The target is a DUF1871 family protein from Acidobacteriota, or possibly one domain of it. Its sequence is: MMDKGESRQIRVQIRHVLLDVWDPIGVKDVPNAQDEYDSYIGRVYELLMGNSPDRELAEYLFAVVRDDMGLDGAKISDMNATVKALREIQIIPVDSN

The site combines loops with neighbouring stretches of helix, and against it sits a 94-residue minibinder that starts as: QKSLIERFDSRAKSYLSKYSSVFSEEFLERLRRRATKLFESNGDMTKEELDEALEEAAEETAEETDAPSSKKKRAFFILKFFFRRVIRRLRRRQ

Predicted complex (target, then binder):
């Protein structure tokens, strides 16, 4: 079981990926809107920590873009760069490990 | 007690103020007024009709303020996202 400090560090990194790589609304350069995607962090965290396949993570992100945001020009393959960046998230351990 | 429309308008004002670094005060005020008018009148619209009306609202606001086309597209996206979220909260039918 991951401790709270490690979970928080992963969630912060997820936030940064969603802003810097995903950013379907285009808010990464808006200082007061850096929390715009925060409601999606929890599910992304669950999918990452549960060893879900890349396809399932891409499907979730695509569903958010199409259904929550209402942006109908997206394709599921557009999520691949974000999924790759999410898989590259590094855990900064509190102790050895 | 605030009406549903007044509650929408207040939420729209608060939300759009987050984007003051991107849009002028005049742009945001005009966009908010259009969004609130659309909220007032959208009861029978399909999702597609609503999306078209939101895009038109962003386009008309950009024309009135001489904003570049990049700001028009960004305004459409943030307005659409806001509108979809707030309608769920204000018009819950569960």

On the target, the site takes in much of P24 to E36, along with Y40 and D67 to L71. Nothing here has been tested at the bench, so the structures and all effects on binding are a model's predictions. The binder meets the site with helices 1 and 4, and each candidate is made from the best design so far and compared with it.

The first candidate carries Y19L in helix 1, where the tyrosine rests against the target's V27, V30 and A33. The mutation is predicted to impair binding severely. The model can no longer place the binder reliably, so there are no new contacts to read. Leucine is hydrophobic too, but it probably lacks the reach to cover this patch.

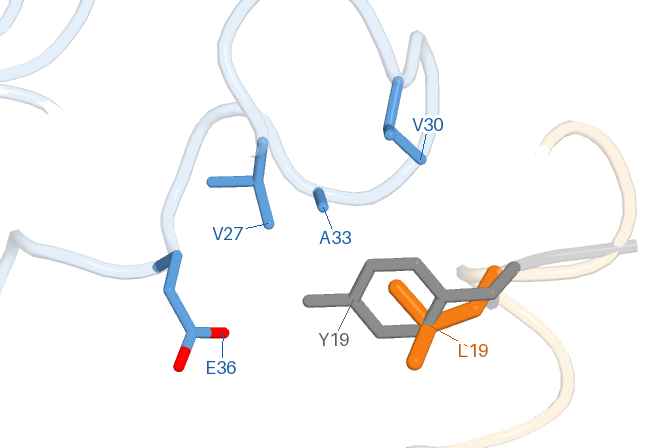
Y19L beside target V27, V30, A33 and E36, with the old side chain in gray, the new one in orange and the target's residues in blue. Only one of the repeated predictions is pictured each time, with dashes for its possible hydrogen bonds; a bond that most other predictions lack is treated as absent in the text.

Next, S21D is paired with R85Y. The binder's S21 only grazes target V30 and P31, while its R85, in helix 4, forms a salt bridge with target E36. By the model, this candidate is far less likely to bind, and no dependable complex emerges. Tyrosine cannot keep the ion pair and aspartate adds negative charge near an acidic site, so either could be responsible.

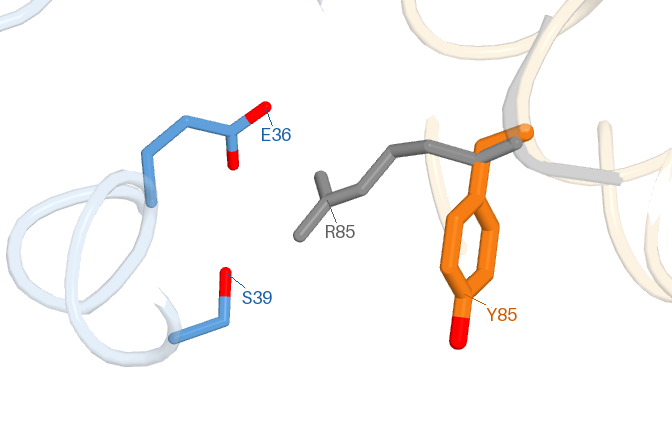
R85Y near target E36 and S39, with the variant laid onto the earlier design's pose.

K18T, K80F and F81G come together. The binder's K18 lies against target N32 and A33 and pairs with D35 and E36. Its K80 hydrogen-bonds to the backbone of target G70, and its F81 nestles among target I25, E36, Y40 and M69. Predicted binding is badly impaired, and the binder's position becomes uncertain. Losing both a central aromatic ring and the salt bridges is a plausible cause, though the mutations cannot be separated.

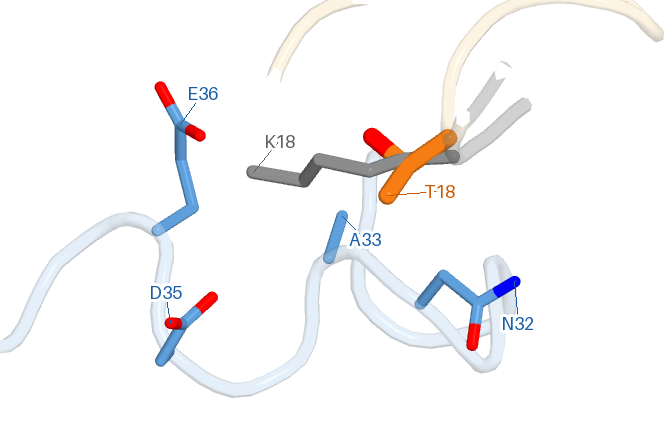
K18T with target N32, A33, D35 and E36.

S20D changes a helix 1 serine that has no lasting contact with the target. It is predicted to improve binding, and it is carried forward. The aspartate makes no lasting contact either, so the contacts do not explain the gain.

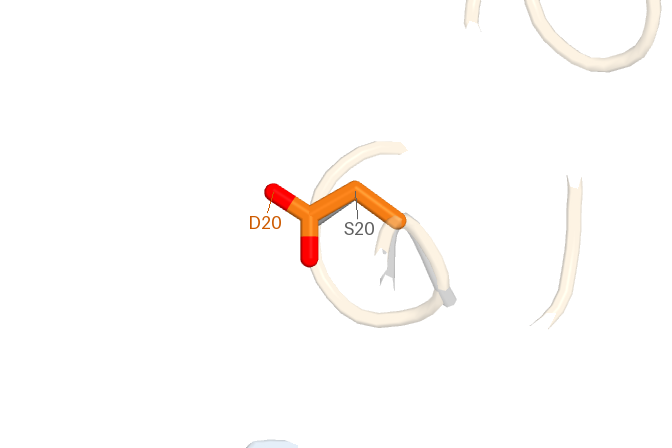
S20D, with no target residue near enough to draw.

On that background come K18S, K80E and R85L. Here the binder's K18 touches target N32 and A33 and pairs with D35, its K80 leans on target G70, and its R85 pairs with target E36. The model finds this candidate much less likely to bind and settles on no clear arrangement. Removing three positive charges and adding a negative one probably spoils the match to the acidic surface.

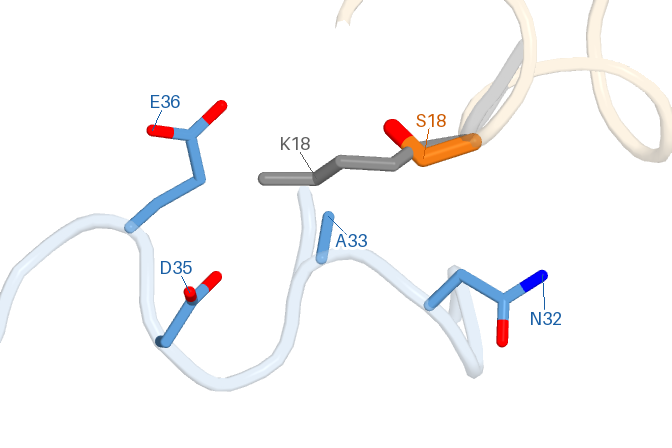
K18S superposed on the earlier pose, with target N32, A33, D35 and E36.

R84Y replaces a helix 4 arginine that, in this design, only brushes target D67 and D68. The mutation is predicted to impair binding. The tyrosine lies against target G70, while binder K47 gains a salt bridge to target D72, binder K80 meets target L71, and binder R88 hydrogen-bonds to the backbone of target D67. These additions apparently do not compensate, perhaps because a positive charge near the aspartates helps even without close contact.

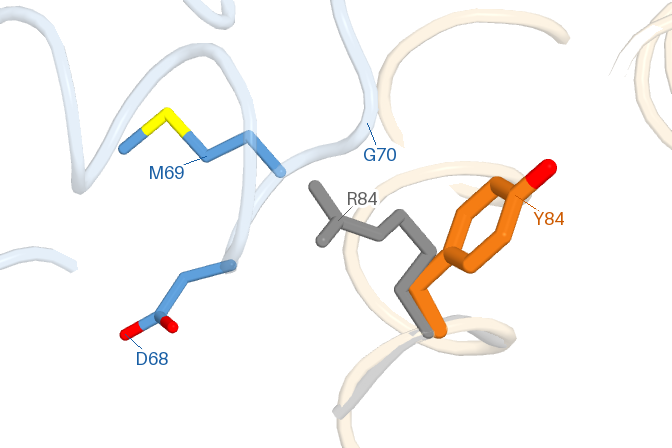
R84Y with target D68, M69 and G70, the old binder laid onto the new pose.

K18D reverses the charge of the lysine that lies on target N32 and A33 and pairs with D35. Binding becomes far less likely, by the model, which gives no trustworthy placement. An aspartate here would face target D35 and E36, so repulsion probably replaces attraction.

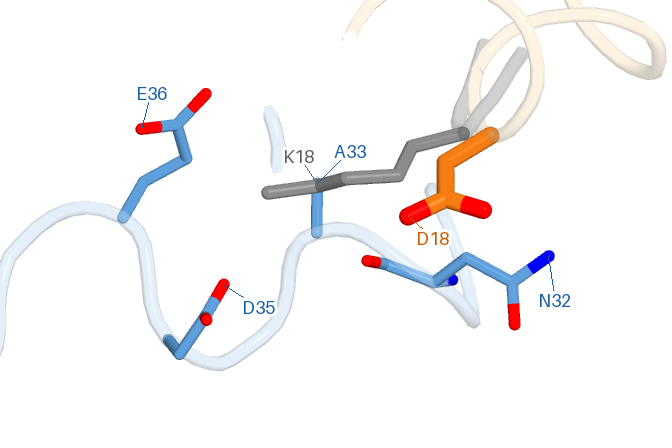
K18D overlaid on the earlier pose, beside target N32, A33, D35 and E36.

Another candidate combines Y19N and S21F. The tyrosine covers target V27, V30 and A33 and here also hydrogen-bonds to E36, whereas the serine skims target V30 and P31. Together they are predicted to impair binding greatly, leaving no reliable complex to inspect. A small polar asparagine would be a poor cover for the valines, although the bulky phenylalanine may contribute too.

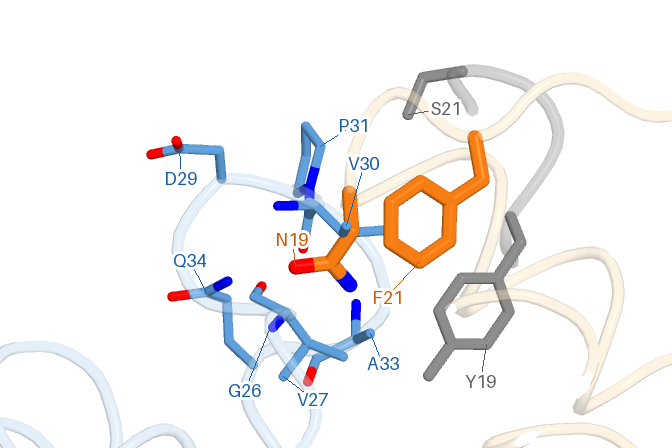
Y19N and S21F laid onto the earlier pose, with target residues including V27, V30, P31 and A33.

Y19I puts a branched hydrophobic residue in place of the same tyrosine, with its contacts to target V27, V30, A33 and E36. This candidate is much less likely to bind, by the model, and its docking is unresolved. As with leucine, hydrophobicity alone seems insufficient.

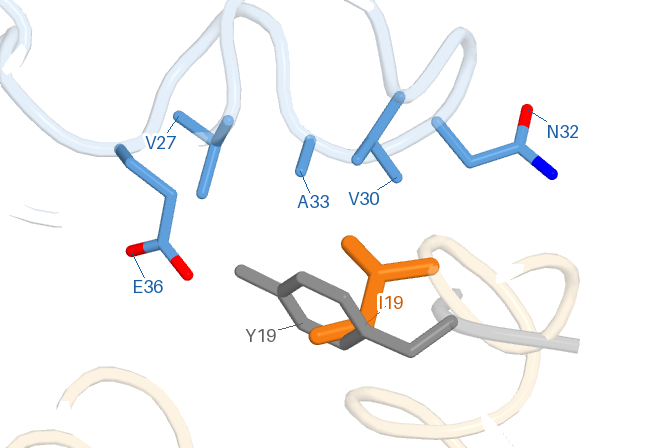
Y19I superposed on the earlier pose, with target V27, V30, N32, A33 and E36.

K2L, S10Q and F77K follow. Neither K2 nor S10, both in binder helix 1, holds a contact with the target, while F77 in helix 4 sits against target I25 and L71. The set is predicted to improve binding greatly, and all three mutations are kept. The new L2 and Q10 stay off the interface, and K77 lies on target L71. Lysine may preserve some packing through its methylenes while adding a charge that suits the site, but no single mutation can take the credit.

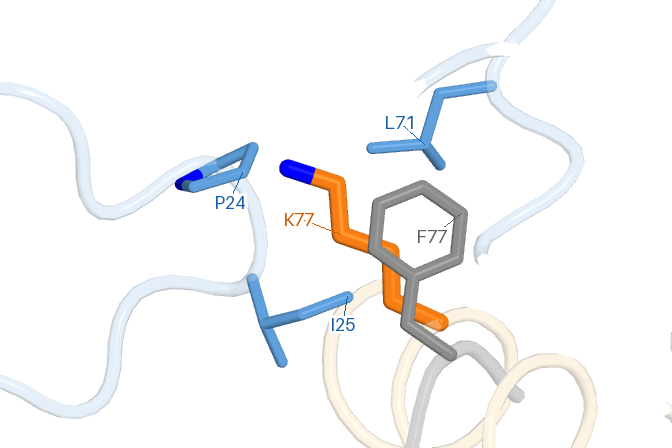
F77K with target P24, I25 and L71.

R84Y now appears with R85S. In the best design so far, R84 hydrogen-bonds to the backbone of target D67 and touches G70, and binder R85 pairs with target E36. The model predicts a large impairment of binding. The tyrosine still meets target G70, but the serine holds no contact. Binder K47 gains a salt bridge to target D72, which also comes close to the like-charged binder D51. Losing the polar contacts of both arginines is the likely cost.

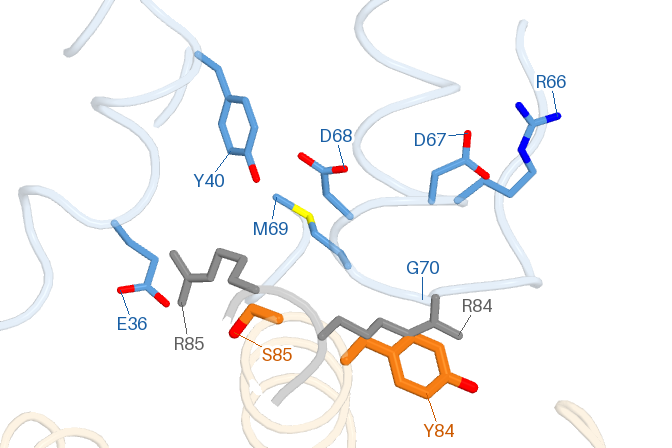
R84Y and R85S with target E36, Y40 and R66 to G70.

Y19L is tried on the current background, where the tyrosine still lies across target V27, V30 and A33. By the model, binding is again far less likely. This time the contacts can be read: leucine only grazes target V30, and the salt bridges from binder K18 to target E36 and from binder R88 to target D68 disappear. That suggests the tyrosine helps seat both helices.

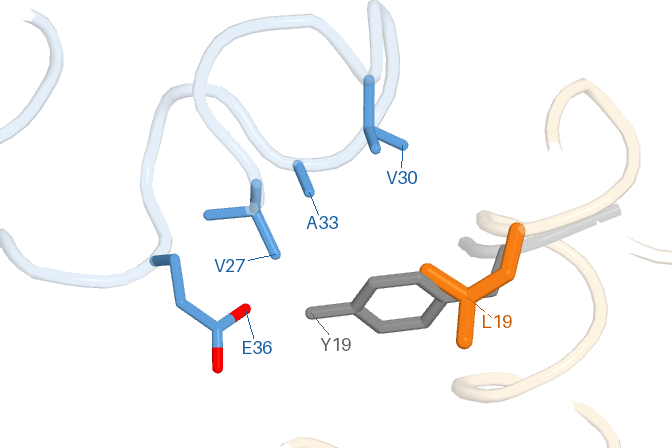
Y19L with target V27, V30, A33 and E36.

Y19F removes only the hydroxyl from the ring that rests on target V27, V30 and A33. It is predicted to impair binding sharply. The binder adopts a different pose, in which the phenylalanine has no stable contact. The hydroxyl therefore seems to matter, possibly through the hydrogen bond to target E36, although that bond appears in only some of the modelled complexes.

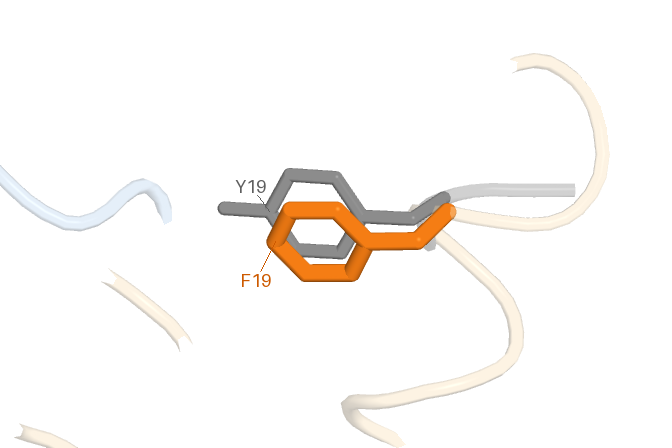
Y19F with the old binder laid onto the new pose and no target residue in drawing range.

I5T alters an isoleucine early in helix 1 that does not engage the target. Predicted binding is essentially unchanged, and the mutation is not kept. The threonine also stays clear of the target, which probably accounts for the tolerance.

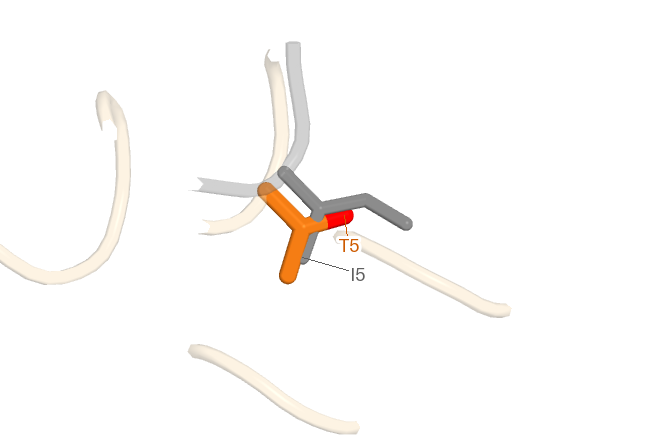
I5T, with no target residue close enough to show.

G43D, in a binder loop, comes with F76L in helix 4, and neither original residue has a persistent target contact. The candidate is about as likely to bind as before, by the model, so the best design so far stands. Neither replacement picks up a contact, consistent with both lying outside the interface.

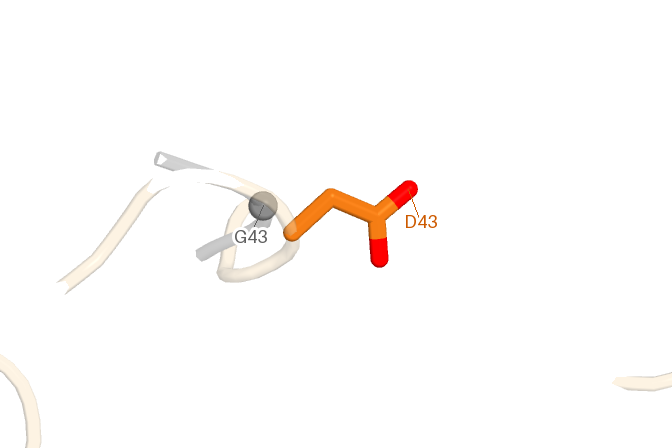
G43D, with no target residue near enough to draw.

A58V and R74L are made together. The binder's A58, in helix 3, is off the interface, and its R74, in helix 4, hydrogen-bonds to the backbone of target G26. The pair is predicted to improve binding and is carried forward. The leucine now rests on target I25, the valine makes no lasting contact, and binder Y19 regains its hydrogen bond to target E36. Hydrophobic packing may serve this loop better than a flexible arginine does, though valine could also act through the binder's fold.

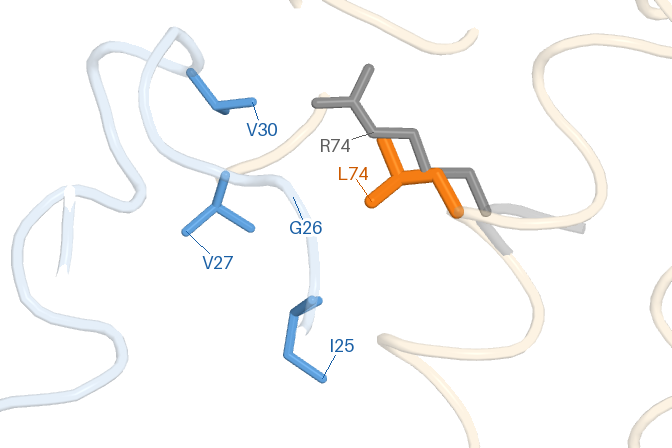
R74L with target I25, G26, V27 and V30.

M45L and I78V change a loop methionine without stable target contacts and a helix 4 isoleucine that now just brushes target I25. The model predicts no appreciable change in binding, and neither is kept. The leucine remains off the interface and the valine brushes I25 in the same way, so the lost methyl group probably contributes little.

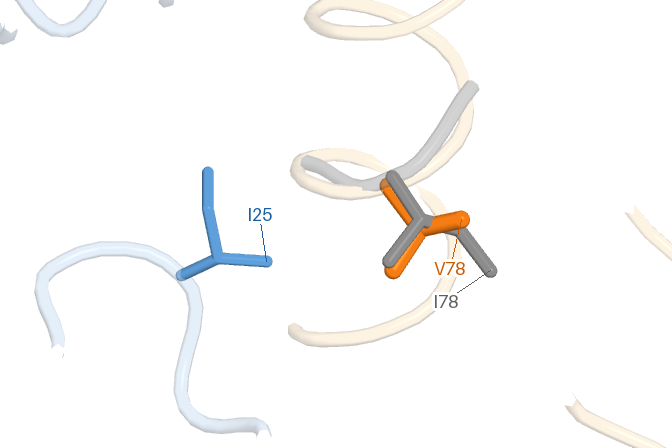
I78V beside target I25.

The best design overall carries K2L, S10Q, S20D, A58V, R74L and F77K. By the model, it is far more likely to bind than the starting design, and its interface is predicted with confidence. Its sequence is: QLSLIERFDQRAKSYLSKYDSVFSEEFLERLRRRATKLFESNGDMTKEELDEALEEAVEETAEETDAPSSKKKLAFKILKFFFRRVIRRLRRRQ

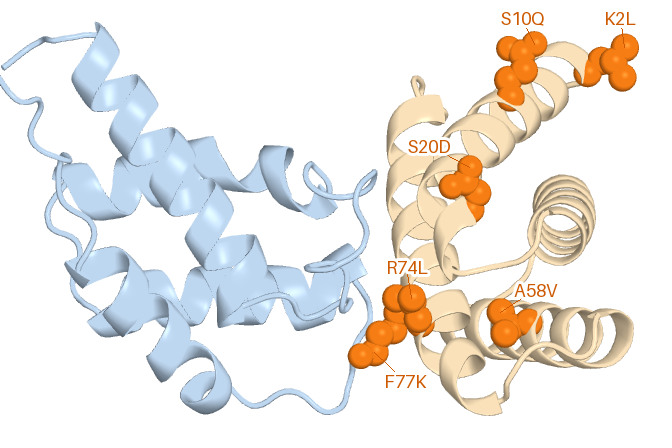
The whole final complex, with the target in pale blue, the binder in pale orange and the side chains that differ from the start as orange spheres.

Against this target, the predictions favor hydrophobic packing bordered by positive charge. In binder helix 1, they favor tyrosine at position 19, with its ring on target V27, V30 and A33 and its hydroxyl within reach of E36, and lysine at 18, facing target D35 and E36. The binder's Y15 and V22 add contacts to target E36 and V30 respectively, but are never varied.

In helix 4, the binder's F81 sits among target I25, Y40 and M69, while its L74 and K77 cover target I25. That lysine also reaches target L71 and the backbone of P24, and binder K80 bonds to the backbone of target G70. These four positions change only alongside others, so their individual preferences are less certain. The binder's R84, R85 and unvaried R88 meet the target's D67 backbone, E36 and D68 respectively.

The predictions argue against replacing binder Y19, even with phenylalanine, against an acid at position 18, and against stripping the basic residues that face the target's carboxylates. They leave the most freedom at positions that touch the target lightly or not at all.